Student: The target is an acylphosphatase from Anaerotruncus: MQKIRWYVLVSGRVQDVGFRFFSRCLALLGGLTGWVRNRPDGRVELEIQGPQDRVNTFLRRMKKGTRRVQVETVETEPRETLPNEKHFIVRYDDI

The starting binder is a nanobody: QVQLQESGGGLVQAGGSLRLSCAASGNIISDKDMGWYRQAPGKEREFVAAISVFGMTDYADSVKGRFTISRDNAKNTVYLQMNSLKPEDTAVYYCASDSGKYWGQGTQVTVSS

This is the structural model for those sequences.
Amino acid sequence: MQKIRWYVLVSGRVQDVGFRFFSRCLALLGGLTGWVRNRPDGRVELEIQGPQDRVNTFLRRMKKGTRRVQVETVETEPRETLPNEKHFIVRYDDI
Amino acid sequence: QVQLQESGGGLVQAGGSLRLSCAASGNIISDKDMGWYRQAPGKEREFVAAISVFGMTDYADSVKGRFTISRDNAKNTVYLQMNSLKPEDTAVYYCASDSGKYWGQGTQVTVSS
Repeated sequence: MQKIRWYVLVSGRVQDVGFRFFSRCLALLGGLTGWVRNRPDGRVELEIQGPQDRVNTFLRRMKKGTRRVQVETVETEPRETLPNEKHFIVRYDDI
Repeated sequence: QVQLQESGGGLVQAGGSLRLSCAASGNIISDKDMGWYRQAPGKEREFVAAISVFGMTDYADSVKGRFTISRDNAKNTVYLQMNSLKPEDTAVYYCASDSGKYWGQGTQVTVSS
């Protein structure tokens, strides 16, 4: 069972509208780990790790958004997996 | 122009409680994820609690079980209920929007032993 990890950079109506909490909910449903934070430029960045099918489901649902969350662009880059990551964490440390 | 104003700080004995309020001069709070941050002298500002537009909450590990964030959209206000206060909770507490675009001026909380 291989895990994958992606760095993901998201633009759109994605700050102040519950996106980071929405992402955490999606990650919990998929049993995924990683982190999400706001960027000063108005985009949101995240890393997501887990089985490929679960990560793909996360990305599909994330792109669909919510009534308030409107995803416009998504950029992805592969990352090395982290062997002992247990949680998906919302980060608040760059404001 | 939107302004955030914190109130409810003060001096309290360890084990005591305080309730902080954050009010906005516009209808900003009802449409935004909001949070509380704190900064002790000589330390970096740190996250305390957040609440989404959907009512979902998050807390720093150091305050889980003791602090509760809530919002009252009719009053355009976010609250932080702080129970079982400890001297290490001493700091200036700030209200802010999730994006970091709007910040209050802060309210001092001092917890004496």

How does it sit?

Tutor: Every structure and binding outcome here is a prediction from a modeled interface, not a measurement. Numbering is sequential along each chain, with no antibody scheme. In CDR1, D33 hydrogen-bonds to the backbone of target D16 and G18, while D31 and K32 form salt bridges with target R68 and D16, respectively. CDR2 covers target F21, and its D58 pairs with target R24 and hydrogen-bonds to target Y92. Binder Y37, F47 and A50 surround that tyrosine. In CDR3, D98 pairs with target R20.

Student: If D33H/M56L were built, would it bind better than the start?

Tutor: Probably not; it is predicted to fall far short. No reliable pose emerges. Histidine puts a ring where binder D33 fits against the target's loop, and leucine branches where M56 lies on target F21 and C25. Either could be responsible.

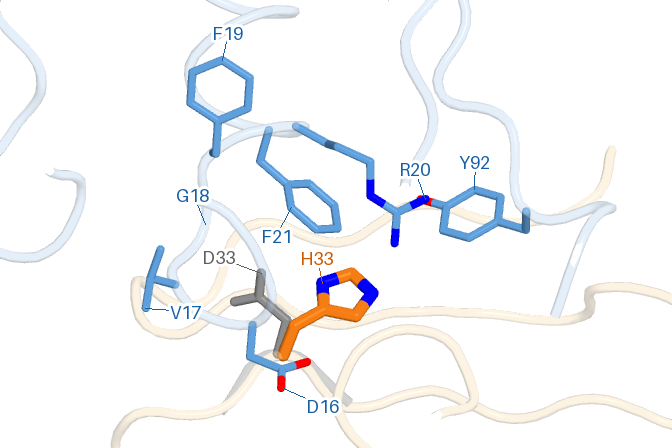
D33H overlaid on the earlier pose near target D16, G18 and F21, with the old side chain gray, the new one orange and target residues blue. In every panel, a dashed line is a polar contact in that particular model; the description keeps to bonds found in a majority of the models.

Student: Is D33P/M56H/D98N an upgrade?

Tutor: No, a large predicted downgrade, with no settled placement. Proline removes binder D33's carboxylate and backbone NH, histidine makes position 56 more polar, and asparagine loses the charge facing target R20. Their effects cannot be separated.

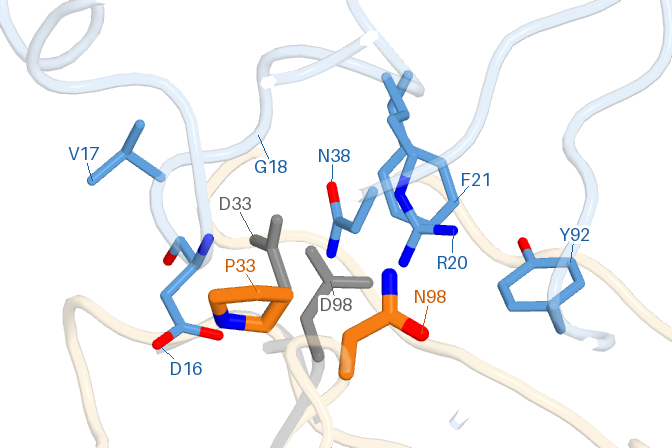
D98N and D33P overlaid on the earlier pose near target D16, R20 and N38.

Student: Does S99P/G100K/K101R improve binding?

Tutor: Yes, predicted binding improves, and all three mutations carry forward. P99 gives up serine's hydrogen bonds to target D16, K100 gains contact with target I95, and R101 makes no lasting contact. Binder D33 also gains a salt bridge to target R20. Proline may stiffen CDR3 helpfully, but this trial cannot assign credit.

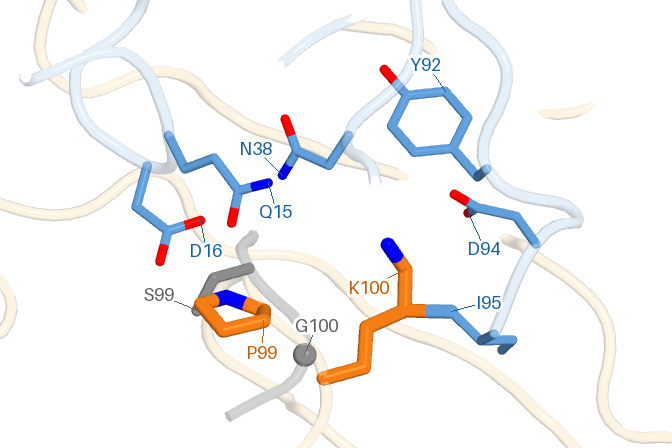
S99P and G100K with target Q15, D16 and I95.

Student: True or false: against the best design so far, K32H changes binding very little.

Tutor: False; modeled binding deteriorates sharply. Histidine rests against target D16, which lysine only grazes, while binder M56 loses target C25. Less positive charge near an aspartate might matter, but these contacts hardly explain such a drop.

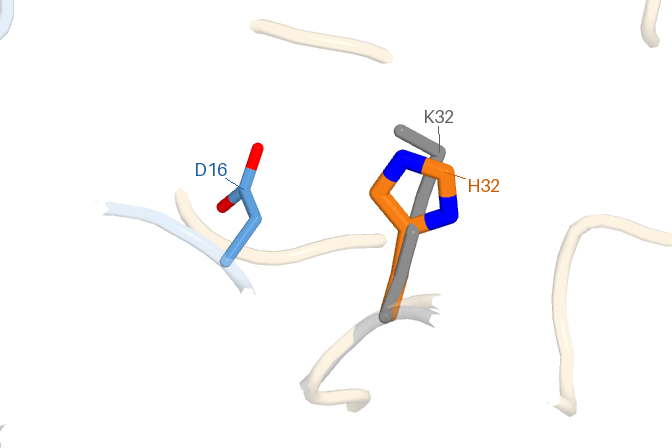
K32H beside target D16.

Student: Would F54I/M56Y/P99N beat the best design so far?

Tutor: Probably not; it is expected to fall short. Binder position 54 still skims target R68, and Y56 keeps target F21 and C25. N99 adds hydrogen bonds to target D16, but binder D33 loses its bridge to target R20, which may outweigh them.

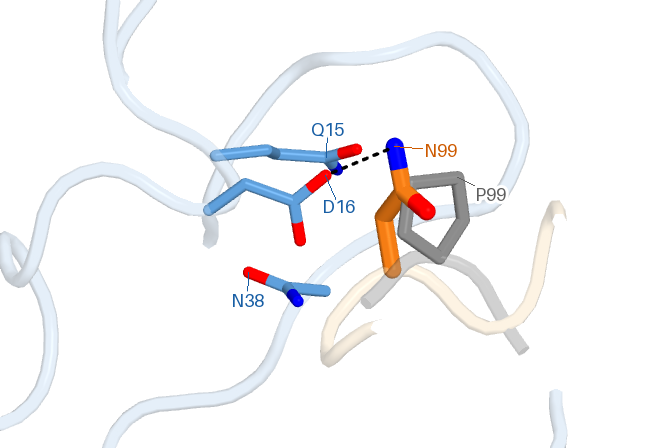
P99N with target Q15, D16 and N38.

Student: Is D33N an upgrade?

Tutor: No, a steep downgrade in predicted binding, without a dependable pose. Asparagine nearly matches aspartate's shape but is neutral, so this lone mutation suggests that the charge matters beside target R20 and the G18 backbone.

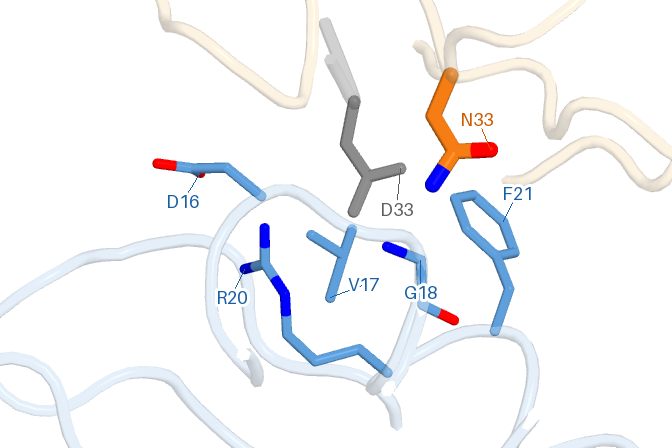
D33N with target D16, G18 and R20.

Student: Does K32Q/D58E bind better than the best design so far?

Tutor: No, computed binding declines greatly, and the placement is uncertain. Glutamine removes a positive charge near target D16. Glutamate keeps binder D58's charge, but its extra length may spoil the fit to target R24 and Y92.

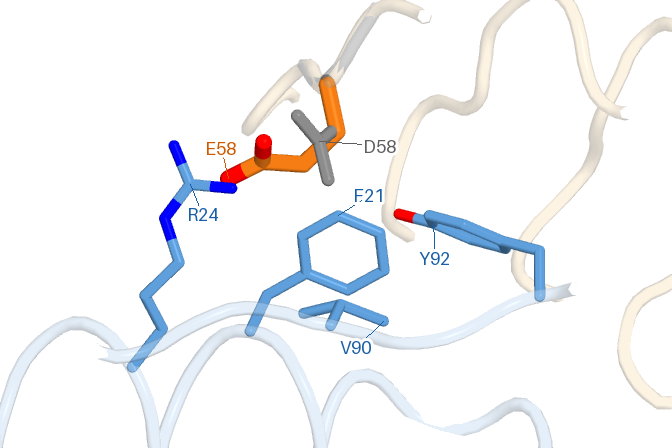
D58E overlaid on the earlier pose near target R24 and Y92.

Student: True or false: K32H/M56I/P99S makes little difference to binding.

Tutor: True, as predicted, so it is not kept. H32 leans on target D16 and S99 restores hydrogen bonds to it. I56 keeps target F21 but loses C25, and binder D33 loses its bridge to target R20. Gains and losses may cancel; K32H's cost apparently depends on its companions.

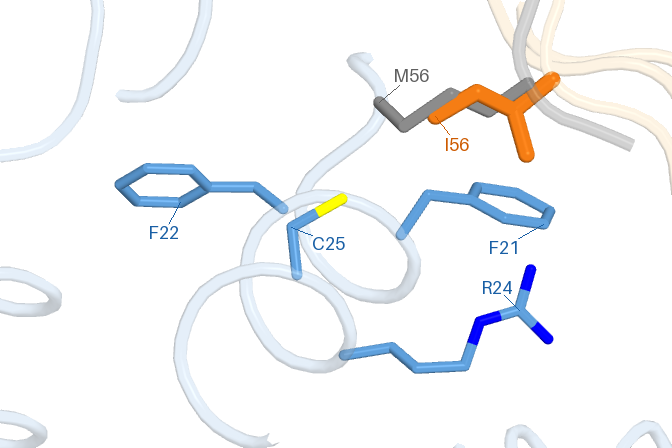
M56I with target F21 and C25.

Student: If V53L were built, would it beat the best design so far?

Tutor: Probably not; the prediction puts it far behind. Both side chains touch target V17 and R68, so the contacts leave this unexplained.

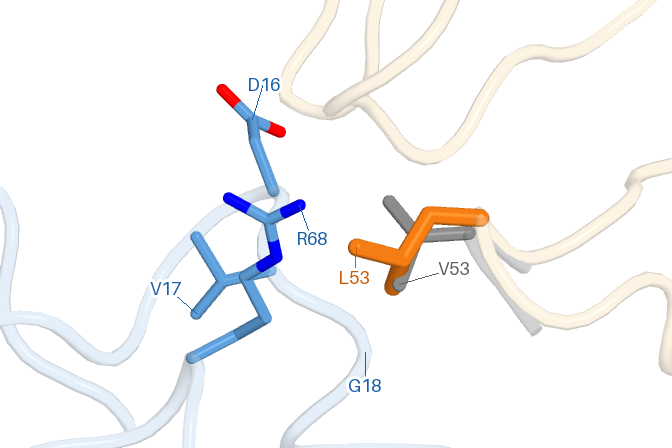
V53L with target V17 and R68.

Student: Is K32R/D33F/A50M an upgrade?

Tutor: No, a major predicted downgrade, with no trustworthy pose. Arginine preserves binder K32's charge, but phenylalanine cannot replace D33's salt bridge to target R20, and methionine may crowd target Y92 where alanine fits.

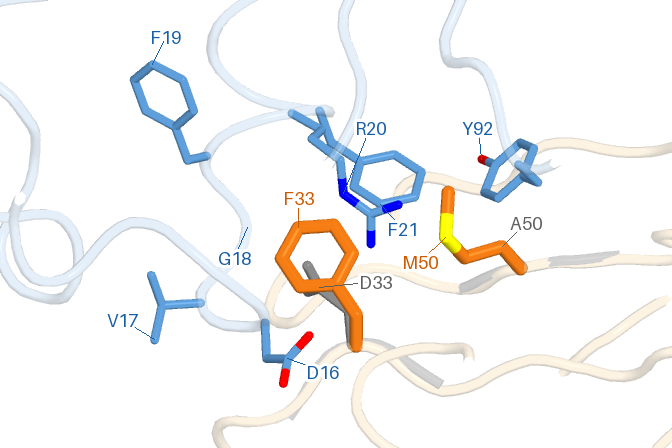
D33F and A50M overlaid on the earlier pose near target R20, F21 and Y92.

Student: Does D31S improve on the best design so far?

Tutor: Yes, modeled binding improves, and D31S is kept. The salt bridge to target R68 disappears, serine just brushes target D16, and the pose shifts. Binder K32 now pairs with target D16 and V53 rests against it, while binder D33 rearranges its backbone bonding there and releases target G18. The benefit plausibly comes from this reseating.

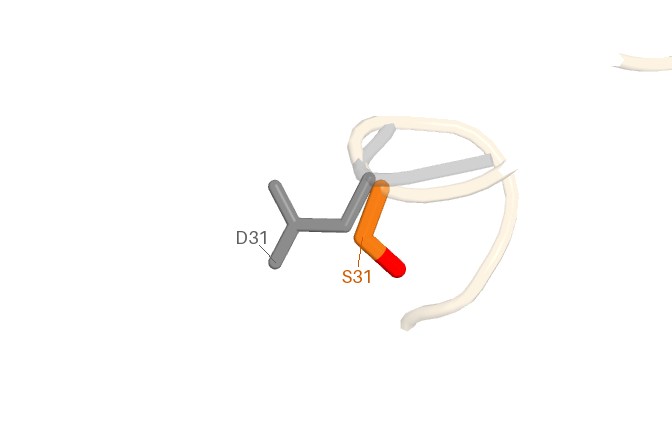
D31S with the old binder overlaid on the new pose and no target residue near enough to draw.

Student: True or false: A50S/D58I/P99Y changes binding very little.

Tutor: False; predicted binding deteriorates badly, leaving no clear pose. Isoleucine cannot make binder D58's polar bonds to target R24 and Y92, and serine adds polarity beside that ring. Tyrosine may also be too bulky where binder P99 now nestles against target Q15, N38, R39 and P40.

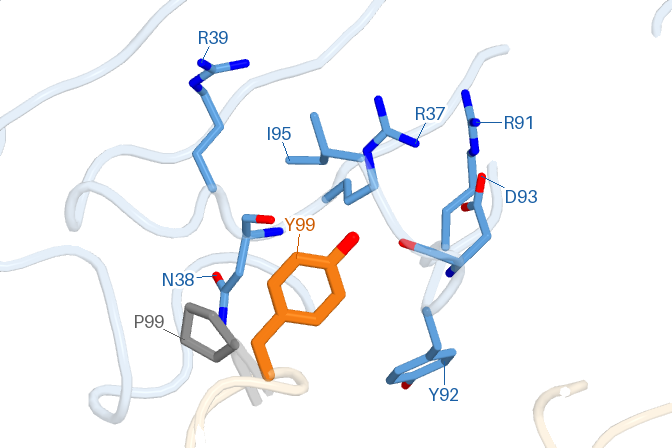
P99Y overlaid on the earlier pose near target N38, R39 and Y92.

Student: Would D33S/D58N outdo the best design so far?

Tutor: Probably not; it is expected to bind far worse, and its pose is unresolved. Both mutations remove negative charges, which presumably costs the salt bridges to target R20 and R24.

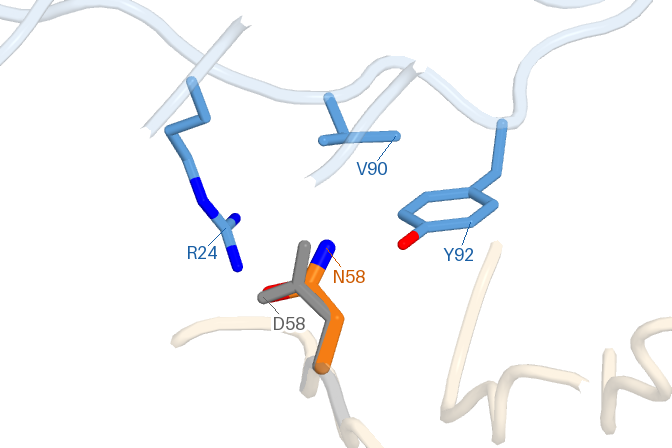
D58N overlaid on the earlier pose near target R24, V90 and Y92.

Student: Is K32H/S52D an upgrade?

Tutor: Yes, a predicted upgrade, and both carry forward. H32 stays against target D16 without lysine's salt bridge, and D52 touches target F21 as serine does. The contacts do not explain the gain. Since K32H alone does poorly in an earlier trial, D52 or the shifted pose may be what accommodates it.

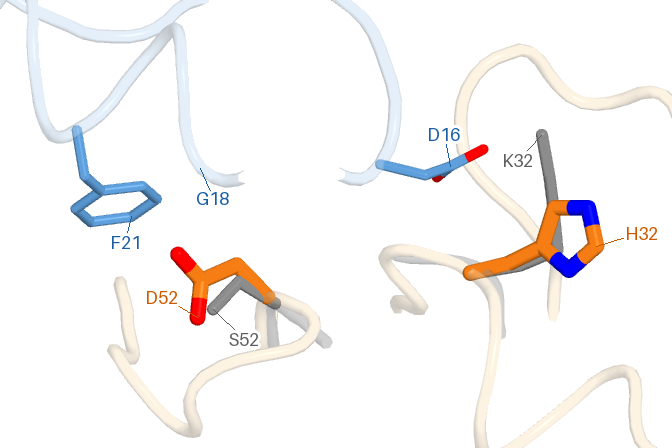
S52D and K32H with target D16, G18 and F21.

Student: Does D33N/D52E improve binding over that design?

Tutor: No, computed binding declines steeply. N33 hydrogen-bonds to target D16 but loses the bridge to target R20. E52 leaves target F21 to take over that bridge, and binder H32 loses its packing on target D16. A charge supplied from elsewhere seems a poor substitute, though either mutation could hurt.

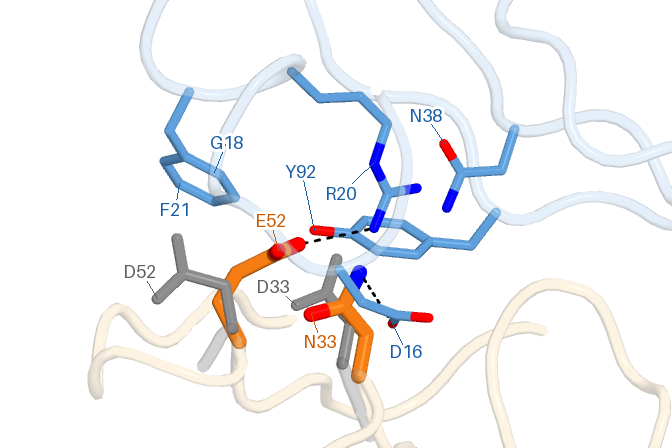
D33N and D52E with target D16, R20 and F21.

Student: True or false: P99F leaves binding much the same.

Tutor: False; it is predicted to deteriorate greatly. Proline fits against target Q15, N38, R39 and P40, whereas phenylalanine keeps only N38. Binder D98 loses its backbone hydrogen bond to target N38, and binder R45 its salt bridge with target D94. The larger ring probably unseats this region.

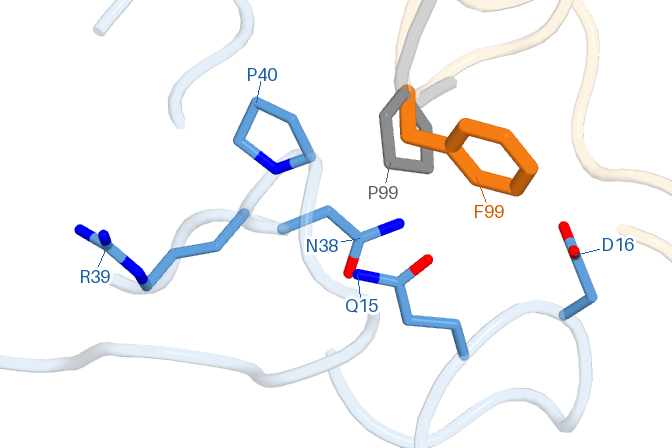
P99F with target Q15, N38, R39 and P40.

Student: If built, would S31A/D33W/D98F beat the best design so far?

Tutor: Probably not; it falls far short in the prediction, with no convincing placement. Binder S31 has little contact to lose, but large aromatic rings replace both aspartates that pair with target R20, likely leaving it crowded and unpartnered.

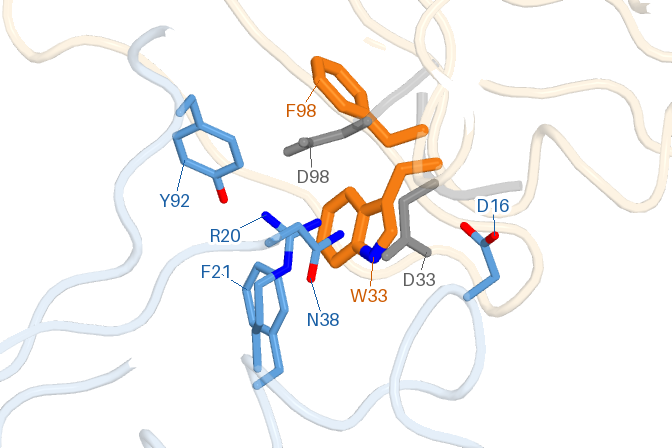
D33W and D98F overlaid on the earlier pose near target D16, R20 and N38.

Student: Is S31Y/A50P/P99A an upgrade?

Tutor: No, a large modeled downgrade. Y31 still only brushes target D16, and A99 scarcely reaches the patch that proline covers. P50 still touches target Y92, but binder Y37 loses that ring, and binder D58 loses its polar bonds to target R24 and Y92. Proline may distort the strand at position 50.

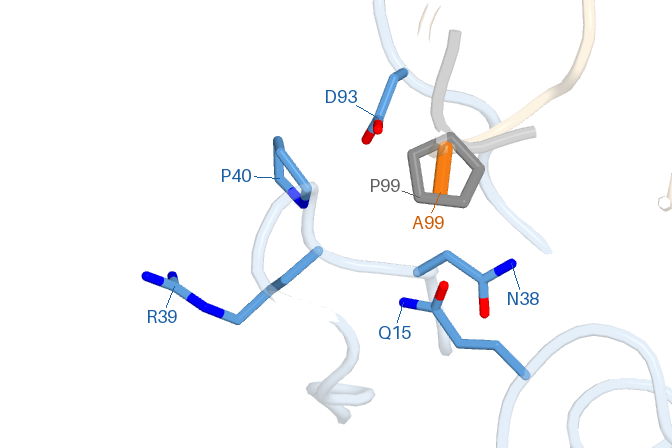
P99A with target Q15, N38, R39 and P40.

Student: Does S31T/D52R/F54T improve binding?

Tutor: No, predicted binding declines severely, and no firm pose appears. S31T is a modest change, but arginine reverses a charge near target F21 and R20, and T54 lacks the ring that covers target V17, G18 and R68. Repulsion and lost packing are both plausible.

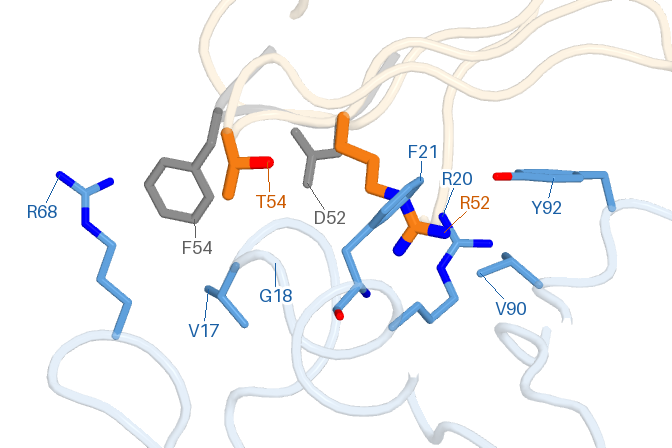
D52R and F54T overlaid on the earlier pose near target V17, R20, F21 and R68.

Student: Which design is best overall?

Tutor: The one carrying D31S/K32H/S52D/S99P/G100K/K101R, which has a confidently modeled interface and is predicted to bind far better than the start: QVQLQESGGGLVQAGGSLRLSCAASGNIISSHDMGWYRQAPGKEREFVAAIDVFGMTDYADSVKGRFTISRDNAKNTVYLQMNSLKPEDTAVYYCASDPKRYWGQGTQVTVSS

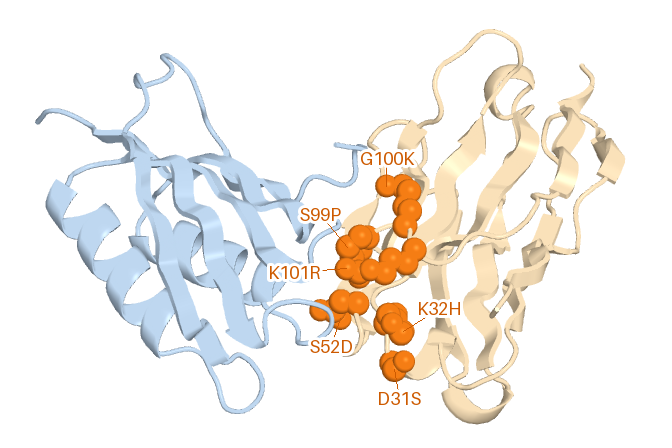
The final complex, with the target pale blue, the binder pale orange and side chains that differ from the start as orange spheres.

Student: What does this target want from a binder?

Tutor: The predictions favor aspartates facing its arginines: binder D33 and D98 at target R20, and binder D58 at target R24 and Y92. The evidence is clearest for D33, since the others change only in combinations.

They also favor close packing, with binder Y37, F47 and small A50 around target Y92, binder D52 and M56 on target F21, and binder V53 and F54 along the target loop from D16 to G18. Compact P99 suits the patch around target N38, and positive R45 and K100 pair with target D94. Serine is preferred to aspartate at binder position 31, while histidine at 32 depends on context.

They argue against neutralizing binder D33, altering D58, putting leucine at 53 or placing an aromatic ring at 99. Extra hydrogen bonds alone do not ensure better predicted binding, and a salt bridge can be worth losing if the binder settles into a better pose.